# Substitutions in a minibinder against an Actinomycetota phosphohistidine phosphatase

The target was a phosphohistidine phosphatase from Actinomycetota.

Target sequence: MWAMATKTLIVLRHAKSSWQTTESDQRRPLSDRGERDAVAAGEILAGYDIDAVLASAATRVRLTWEGAQDGGAECENVRFAESIYHAWPGELLSMIQGFDEGTPTVVLIGHQPTLSELILSLAKANDLTEKVAKKFPTCGLAVLTFRGKWKNLGEGKATLTRFEIPRG

Starting binder sequence: MSESLEERREAFLELLEAFDRNPAEFKRELQEAAERTKGKSYEERAEELLKILAKYFGGDPRVGRFIFAFYLDDKLDR

Predicted structure:
Amino acid sequence: MWAMATKTLIVLRHAKSSWQTTESDQRRPLSDRGERDAVAAGEILAGYDIDAVLASAATRVRLTWEGAQDGGAECENVRFAESIYHAWPGELLSMIQGFDEGTPTVVLIGHQPTLSELILSLAKANDLTEKVAKKFPTCGLAVLTFRGKWKNLGEGKATLTRFEIPRG
Amino acid sequence: MSESLEERREAFLELLEAFDRNPAEFKRELQEAAERTKGKSYEERAEELLKILAKYFGGDPRVGRFIFAFYLDDKLDR
């Protein structure tokens, strides 16, 4: 059997943030609802053997991951990168293409509109891509799969197999 | 084409810098618009918030839609 390895890219938008504080945008925290939703996202993520997390360094993203851990998500290889905060879809793709082949399941946590643009670029059109195109809300969670190497991931190479909107 | 993407990025970075300098002013204006549009459709509310963004970015609809998706959509998300 000469099957190429299956890779899983889980794309998570940060949970609902607070608008009741005066922090800078990068430091703006989660709302109470966002904290509960992050836990609900974690309950979904607990069903995956996550090899790496690649995340924006924005506070609301850090707190989303913390909430996801409270919900059962686990990963020892977590990277927070400031460049994701303002990344274009191509920049995100370049980072994803750099993952080692021994990391078949990766979670990307970031911001709109870049996440939905990335999903829609990588995925073949289907019923779920239509829903993502309509709206990819806070704490939206999309699962993309493809066979092959990370470095060869590109336009139309993946299938969007799952789209969830966790709410706690 | 590529200059269009660069213009979007520059306007986005300017918004973030202005937001960081004077977050209360931007939050107050956005909050007031969100309150006065309560009960309207998502699309109607988005349009009102985009008008506020146009005030700061010369009305480029590509910039406004990018900024709206980045963080104002969060504010209207239920």
């Amino acid at each position: 059997m000469w099957a190429m390895a299956t890779k899983t890219l889980i794309v998570l938008r940060h949970a609902k943030s607070s608008w009741q504080t005066t922090e800078s945008d990068q430091r703006r925290p989660l709302s109470d609802r966002g904290e509960r939703d992050a836990v609900a996202a974690g309950e979904i993520l607990a069903g995956y053997d996550i090899d790496a997390v690649l995340a924006s360094a924005a506070t609301r993203v850090r707190l989303t991951w913390e909430g996801a851990q409270d919900g059962g998500a686990e990963c020892e290889n977590v990277r927070f990168a400031e460049s994701i905060y303002h990344a274009w879809p191509g920049e995100l793709l370049s980072m994803i293409q750099g993952f080692d082949e021994g990391t078949p399941t990766v979670v990307l946590i970031g911001h709109q509109p870049t996440l939905s643009e990335l999903i829609l670029s990588l995925a073949k059109a289907n019923d779920l891509t239509e829903k993502v195109a309509k709206k990819f809300p806070t704490c939206g969670l999309a699962v993309l799969t493809f066979r092959g190497k990370w470095k060869n991931l590109g336009e139309g190479k993946a299938t969007l197999t799952r789209f969830e909107i966790p709410r706690g | 084409m590529s200059e269009s993407l660069e213009e979007r990025r520059e306007a986005f970075l300017e918004l973030l810098e202005a937001f960081d300098r004077n977050p209360a002013e931007f939050k107050r204006e956005l909050q007031e618009a969100a309150e006065r549009t309560k009960g309207k459709s998502y699309e109607e509310r988005a349009e009102e918030l985009l008008k506020i963004l146009a005030k700061y970015f010369g009305g480029d609809p590509r910039v406004g839609r990018f900024i709206f998706a980045f963080y104002l959509d969060d504010k209207l998300d239920r």

All structures and outcomes described here were computed, and none reflects a measured affinity.

## D77->E

With D77->E introduced, the predicted affinity of the binder for the target fell. In the starting design, which served as the template (the best design so far), binder D77 formed a salt bridge with target R167 and hydrogen-bonded to T138 and, through its backbone, K16. The variant could not be placed reliably on the target. Glutamate keeps the charge, so its extra length may have suited this template poorly.

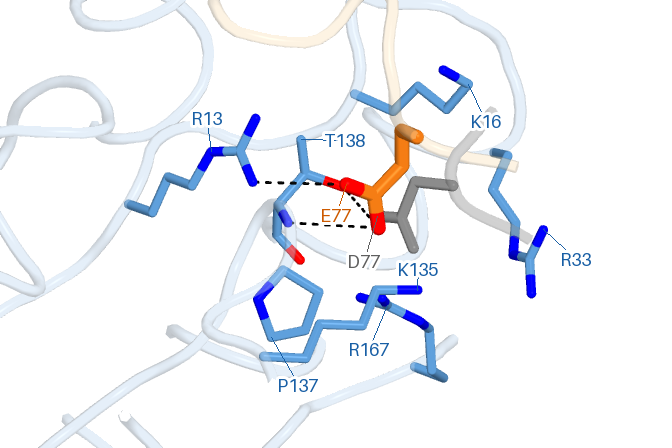
Binder D77->E near target K16, T138 and R167, with the old side chain gray, the new one orange and target residues blue. Dashes in these pictures mark polar contacts in a single prediction; only those that persist from model to model count as bonds in the text.

## L13->E + D74->I

The predicted effect of L13->E + D74->I on binding was negative, and the model settled on no clear arrangement. Binder L13 had only grazed target H86, whereas D74 had hydrogen-bonded to S17 and paired with R28. Isoleucine can make neither side-chain interaction, which suggested a cause, although the two substitutions were not separated.

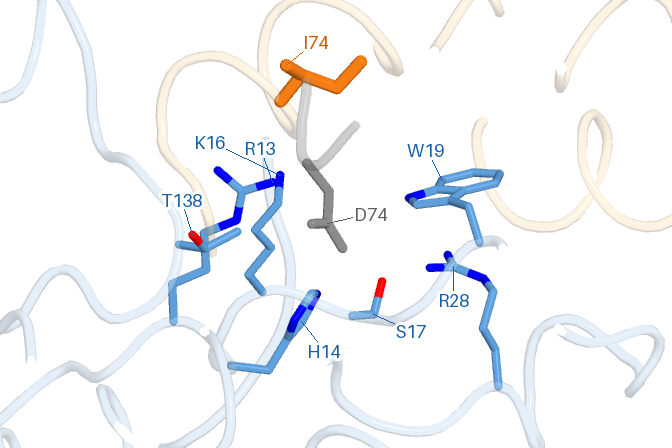
Binder D74->I, overlaid on the template's pose, near target K16, S17 and R28.

## R8->M + A69->E + L72->A

R8->M + A69->E + L72->A, when placed in the template, shifted predicted binding unfavorably. Binder R8 had rested on target W88, A69 on Q112 and P113, and L72 on W19. No dependable complex emerged. A charged side chain may have crowded the space occupied by alanine 69, while shortening residue 72 probably removed nonpolar contact.

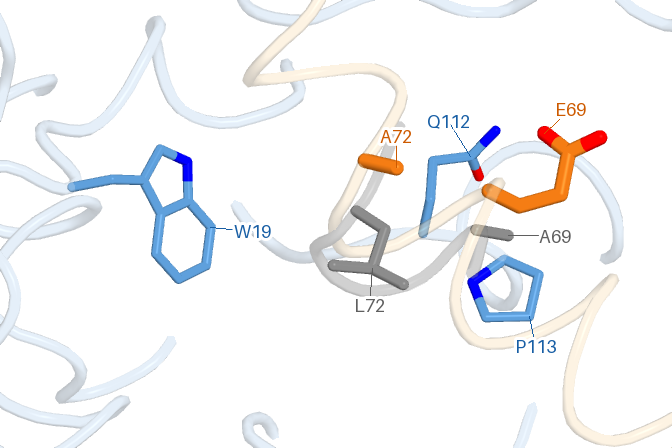
Binder A69->E and L72->A near target W19, Q112 and P113.

## L72->A

The binder carrying L72->A alone was predicted to bind more loosely, again with an uncertain position on the target. Leucine had packed against target W19, and alanine's methyl group presumably fell short of the indole ring. This substitution was therefore enough to incur a penalty without its partners from the preceding variant.

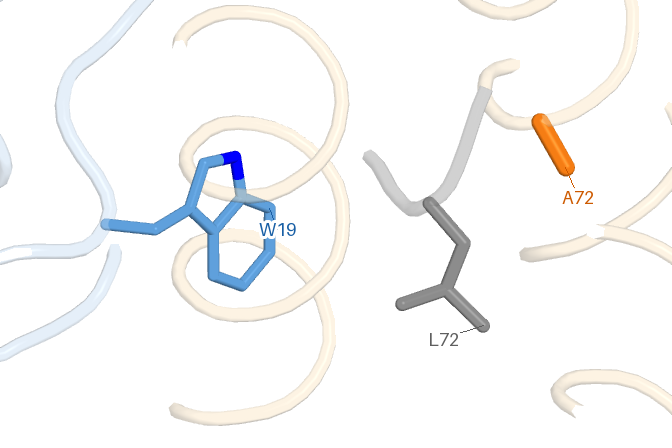
Binder L72->A beside target W19, overlaid on the template's pose.

## F70->Q + L72->A + D77->E

One would have expected the F70->Q + L72->A + D77->E variant, compared with the template, to bind more weakly. Binder F70 had lain against target Y85, H111 and Q112, where glutamine would offer less nonpolar surface. However, the geometry was unresolved, and L72->A and D77->E had each been unfavorable alone, so the cost of losing the ring remained unknown.

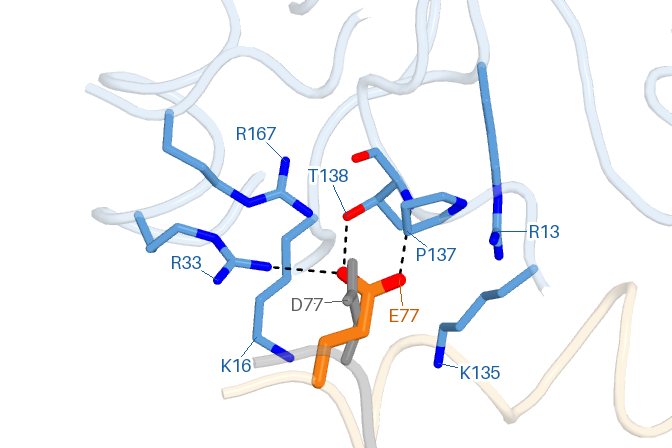
Binder D77->E near target K16, T138 and R167.

## L30->F + F66->I + R78->Q

For L30->F + F66->I + R78->Q, the prediction was reduced binding, with no well-defined complex. Binder L30 had scarcely reached target W19, and R78 had bonded to R33 through its backbone, which glutamine could also supply. F66 had packed against target W88 and P113, and a shorter, branched isoleucine may have covered them less well, though that change was not isolated.

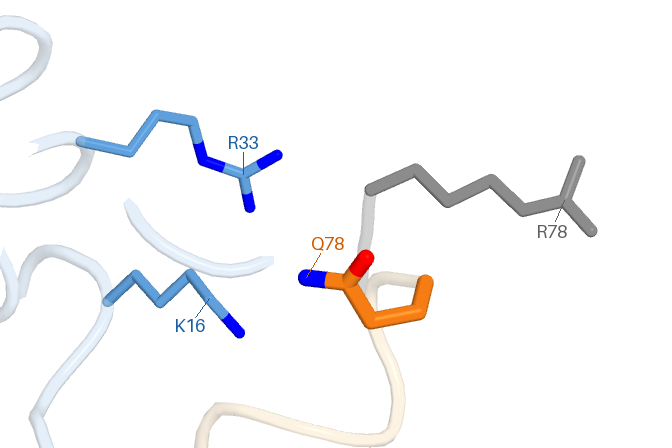
Binder R78->Q near target K16 and R33.

## K27->L

With K27->L introduced, modelled affinity dropped, and the binder's placement became doubtful. Binder K27 had packed on target W19 while hydrogen-bonding to the backbone of T21 and E23. Leucine has no side-chain donor, suggesting that this target loop needed a polar partner more than additional hydrophobic surface.

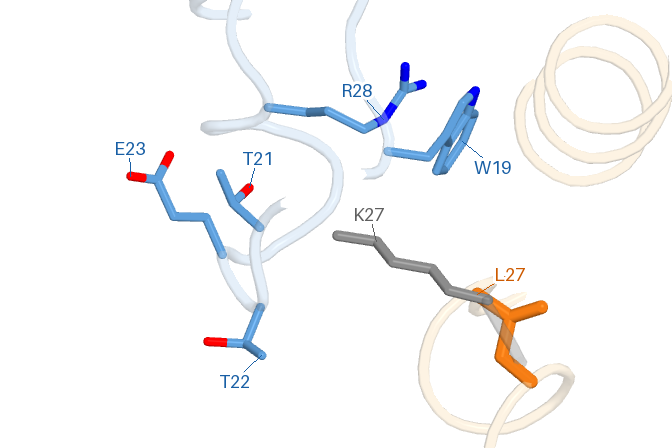
Binder K27->L near target W19, T21 and E23.

## A69->R + D73->N + D77->S

The computed effect of A69->R + D73->N + D77->S on binding was negative, and no trustworthy structure resulted. Binder D73 had formed salt bridges with target R13 and K135, and D77 with R167. Neutralizing both while adding an arginine beside target Q112 and P113 probably eroded the charge match with this basic region.

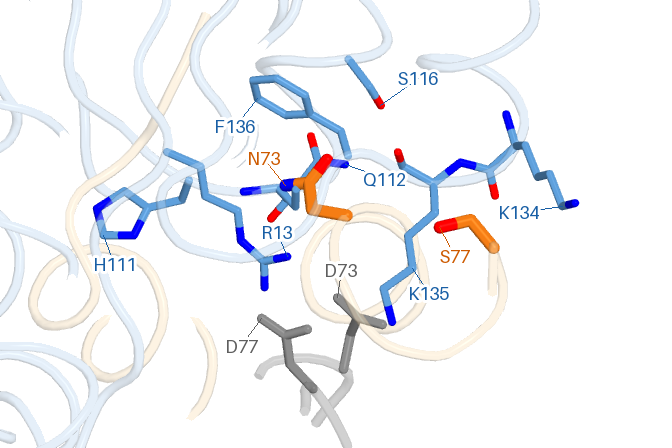
Binder D73->N and D77->S, overlaid on the template's pose, with target R13, Q112 and K135.

## R9->K + K27->Q + F66->R

R9->K + K27->Q + F66->R, when placed in the template, shifted predicted binding favorably, and this variant became the new template. Binder R66 preserved the phenylalanine's packing on target W88 and P113 while adding a hydrogen bond to T114 and a salt bridge with E117. Arginine suits such a mixed site because its aliphatic stem ends in a charged donor group.

Binder K9 kept its contacts with target W88 and E91 but lost those with H86. Q27 still bonded to the E23 backbone, while giving up W19 and T21. Elsewhere, binder P23 and A24 gained packing on target S24 and T22, respectively, and F19 left D25. R66 was a plausible source of the gain, but the credit could not be divided.

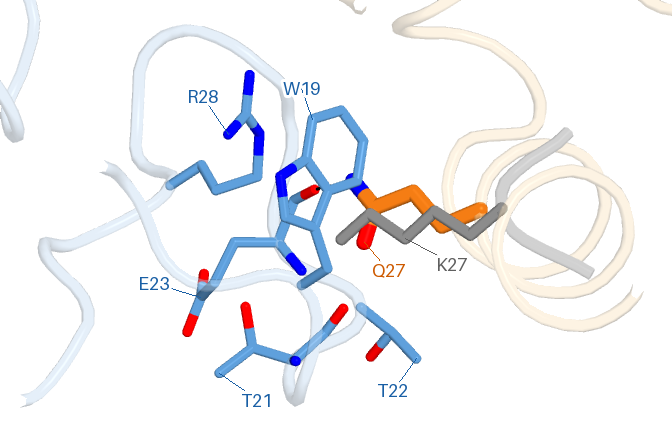
Binder K27->Q near target W19, T21 and E23.

## L5->E + D77->E

The binder carrying L5->E + D77->E was predicted to bind more tightly, and both substitutions were carried forward. Binder E5 only brushed target W88, on which leucine had packed. E77 kept the links to target K16, T138 and R167, lost P137 and exchanged a salt bridge with K135 for one with R33. Binder D74 also gained a salt bridge with target K16.

D77->E had been unfavorable in the starting design. Either its value depended on the surrounding sequence or L5->E outweighed its cost.

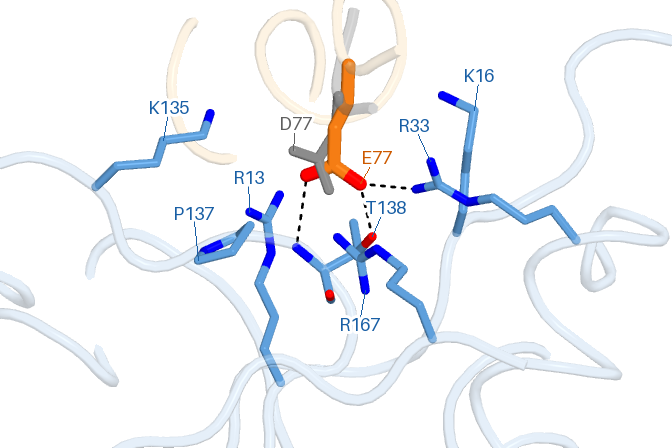
Binder D77->E near target R33, K135, T138 and R167.

## F12->L + A69->D + D73->S

The F12->L + A69->D + D73->S variant was expected to bind far more weakly than the template, and its orientation was indeterminate. Binder F12 had packed on target W88, A69 had sat against Q112 and P113, and D73 had paired with R13 and K135. An acid at position 69 evidently did not rescue the variant, and may itself have fitted poorly.

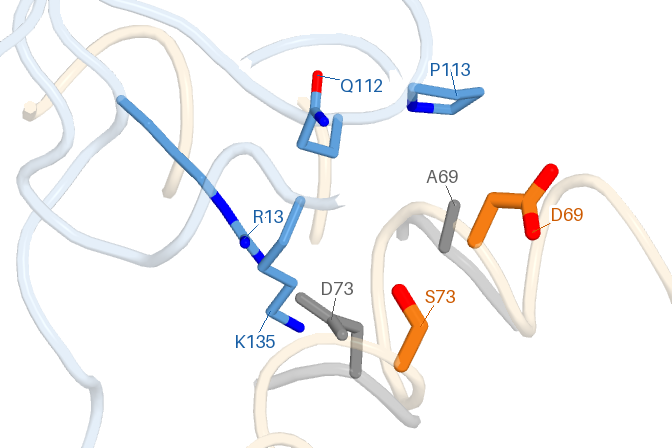
Binder A69->D and D73->S, overlaid on the template's pose, near target R13, Q112, P113 and K135.

## P23->S + A24->S + Y71->R

For P23->S + A24->S + Y71->R, the prediction was sharply reduced binding, without a credible docked structure. Binder P23 had packed on target T22 and E23, A24 on T22, and Y71 on W19 and D25. All the replacements were more polar, so the loss may have reflected weaker packing along this loop. Arginine would also have brought positive charge near target R28.

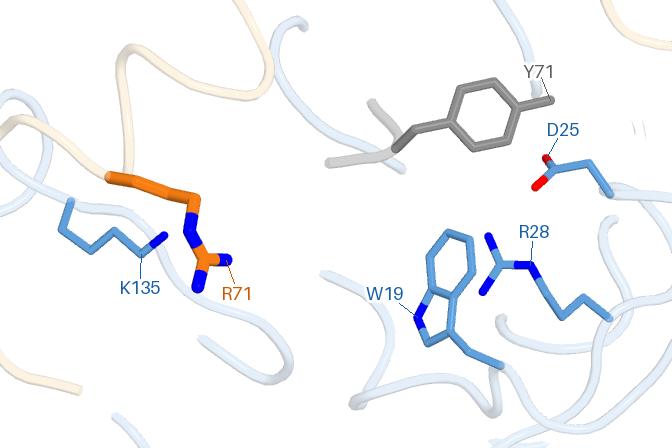
Binder Y71->R, overlaid on the template's pose, near target W19, D25 and R28.

## R66->W + D74->E + E77->D

With R66->W + D74->E + E77->D introduced, predicted affinity fell. Binder W66 still packed on target W88 and P113, but the polar links to T114 and E117 disappeared. E74 retained S17 and R28 and gained a hydrogen bond to W19, yet lost its K16 salt bridge and T138 packing. D77 paired with target K135 instead of R33 and R167. Preserving aromatic packing and acidic charge thus appeared insufficient when the polar partners changed.

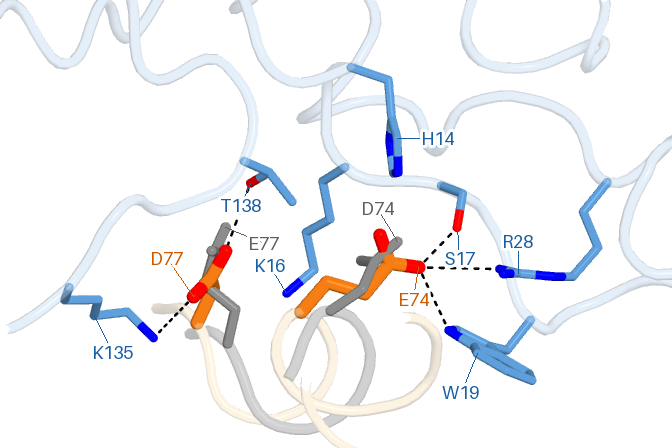
Binder D74->E and E77->D near target K16, S17, R28, K135 and T138.

## K75->L

The predicted effect of K75->L on binding was positive, and the substitution entered the template. Both lysine and leucine packed on target W19, but leucine offered a wholly nonpolar side chain and removed a positive charge near target K16, either of which could have helped. Binder Q31 also came to pack on W19, while D74 lost its salt bridge with target R28.

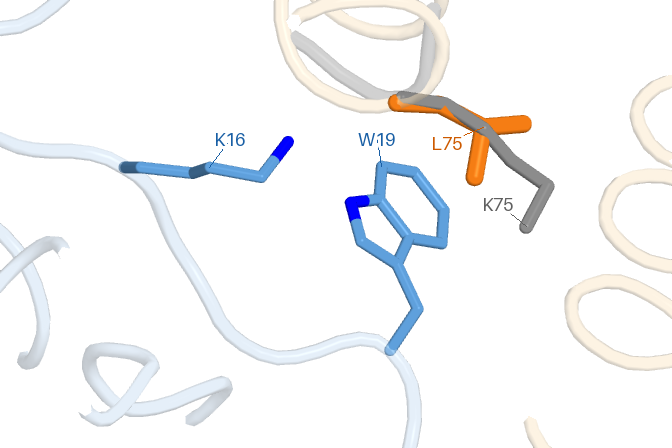
Binder K75->L near target K16 and W19.

## F12->K + Q27->H + R66->I

F12->K + Q27->H + R66->I, when placed in the template, shifted modelled binding unfavorably. Binder K12 traded packing on target W88 for a hydrogen bond to the Y85 backbone. H27 packed on W19, as Q27 did in this template, and bonded to the T21 backbone rather than that of E23. I66 made no persistent contact, and binder A69 and F70 lost target Q112 and Y85, respectively. Weakened packing around target W88 and P113 seemed the likeliest explanation.

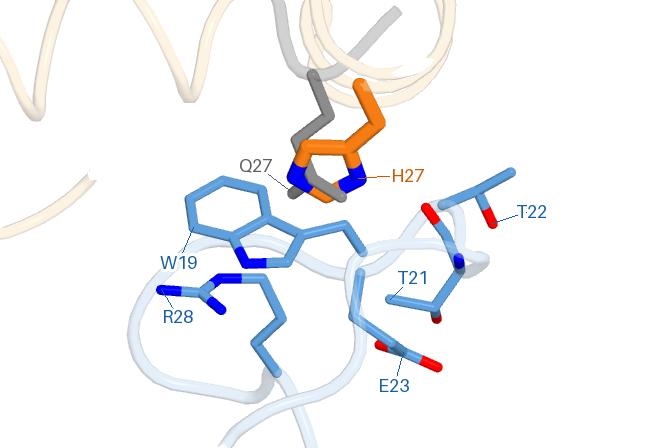
Binder Q27->H near target W19, T21 and E23.

## F12->S + E77->R

The binder carrying F12->S + E77->R was predicted to bind much more loosely, and no convincing binding mode was found. Serine removed the ring that had packed on target W88. Arginine reversed the charge of a binder residue paired with target R33 and R167, plausibly turning attraction into repulsion. Either change could have dominated.

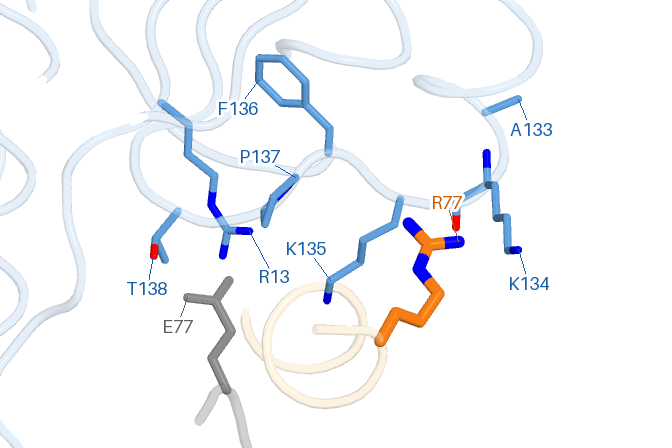
Binder E77->R, overlaid on the template's pose, with target R13, K135 and T138.

## R8->M + Q31->V + A46->R

One would have expected the R8->M + Q31->V + A46->R variant to bind more tightly than the template, which it replaced. Binder residue 8 skimmed target W88 both before and after, and residue 46 had no lasting target contact. V31 gave up glutamine's hydrogen bond to the target W19 backbone and most of its packing. These contacts did not explain the improvement.

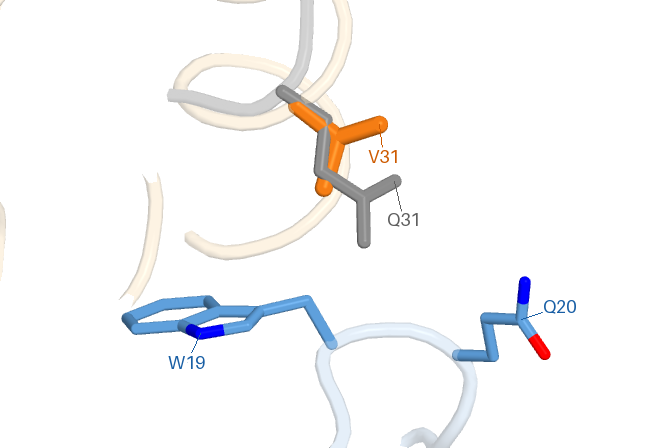
Binder Q31->V near target W19 and Q20.

## F19->K + R66->H + D74->N

For F19->K + R66->H + D74->N, the prediction was greatly reduced binding, and the complex could not be modelled with confidence. Binder F19 had packed on target S24 and D25. Histidine, shorter and mostly neutral, was unlikely to reproduce R66's salt bridge with target E117, and asparagine lacked the charge with which D74 had engaged target K16. Their separate contributions were unresolved.

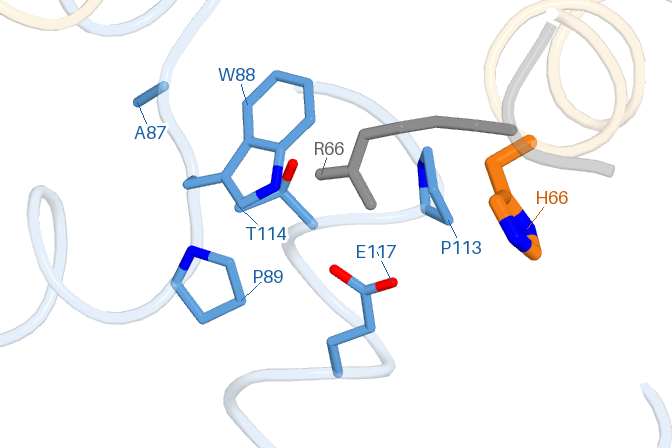
Binder R66->H, overlaid on the template's pose, near target W88, P113, T114 and E117.

## The final design and the target's preferences

The best design overall was the R8->M + Q31->V + A46->R variant, which also carried L5->E + R9->K + K27->Q + F66->R + K75->L + D77->E. Its interface was modelled with confidence, and it was predicted to bind far better than the starting design.

Final binder sequence: MSESEEEMKEAFLELLEAFDRNPAEFQRELVEAAERTKGKSYEERREELLKILAKYFGGDPRVGRRIFAFYLDDLLER

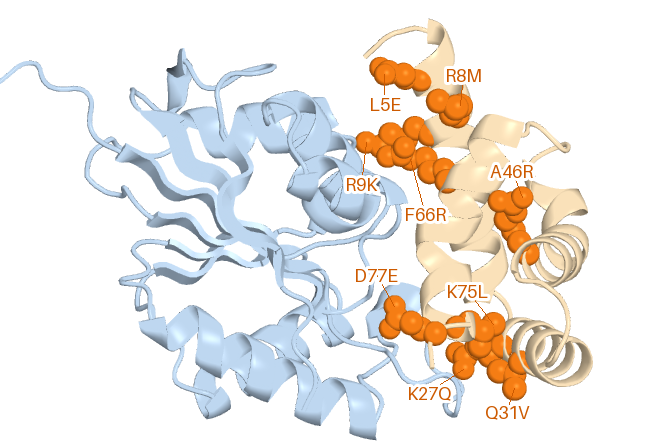
The final complex, with the target pale blue, the binder pale orange and side chains that differ from the start as orange spheres.

The predictions favored acidic binder residues facing the target's basic region: D73 against R13 and K135, D74 against K16 and S17, and E77 against R33, T138 and R167. The preferred length at position 77 appeared to depend on context. Around target W88, they favored binder F12 for packing, K9 for pairing with E91, and R66, which combined packing with polar bonds to T114 and E117. Binder A69 and F70 supplied a small side chain against target Q112 and P113 and a ring against Y85 and H111.

At target W19, the predictions favored hydrophobic cover from binder Y71 and L75, and leucine over alanine at position 72 in the starting design. The adjoining target loop was served by packing from binder F19, P23 and A24 and by a hydrogen-bond donor at position 27.

The changes to avoid, according to the predictions, were neutralizing or reversing the acids at 73, 74 and 77, charging position 69, replacing R66 or the interface aromatics, and making position 27 nonpolar. Most of these preferences came from combined substitutions, so they were less certain than those drawn from K27->L, L72->A and K75->L, each tested alone.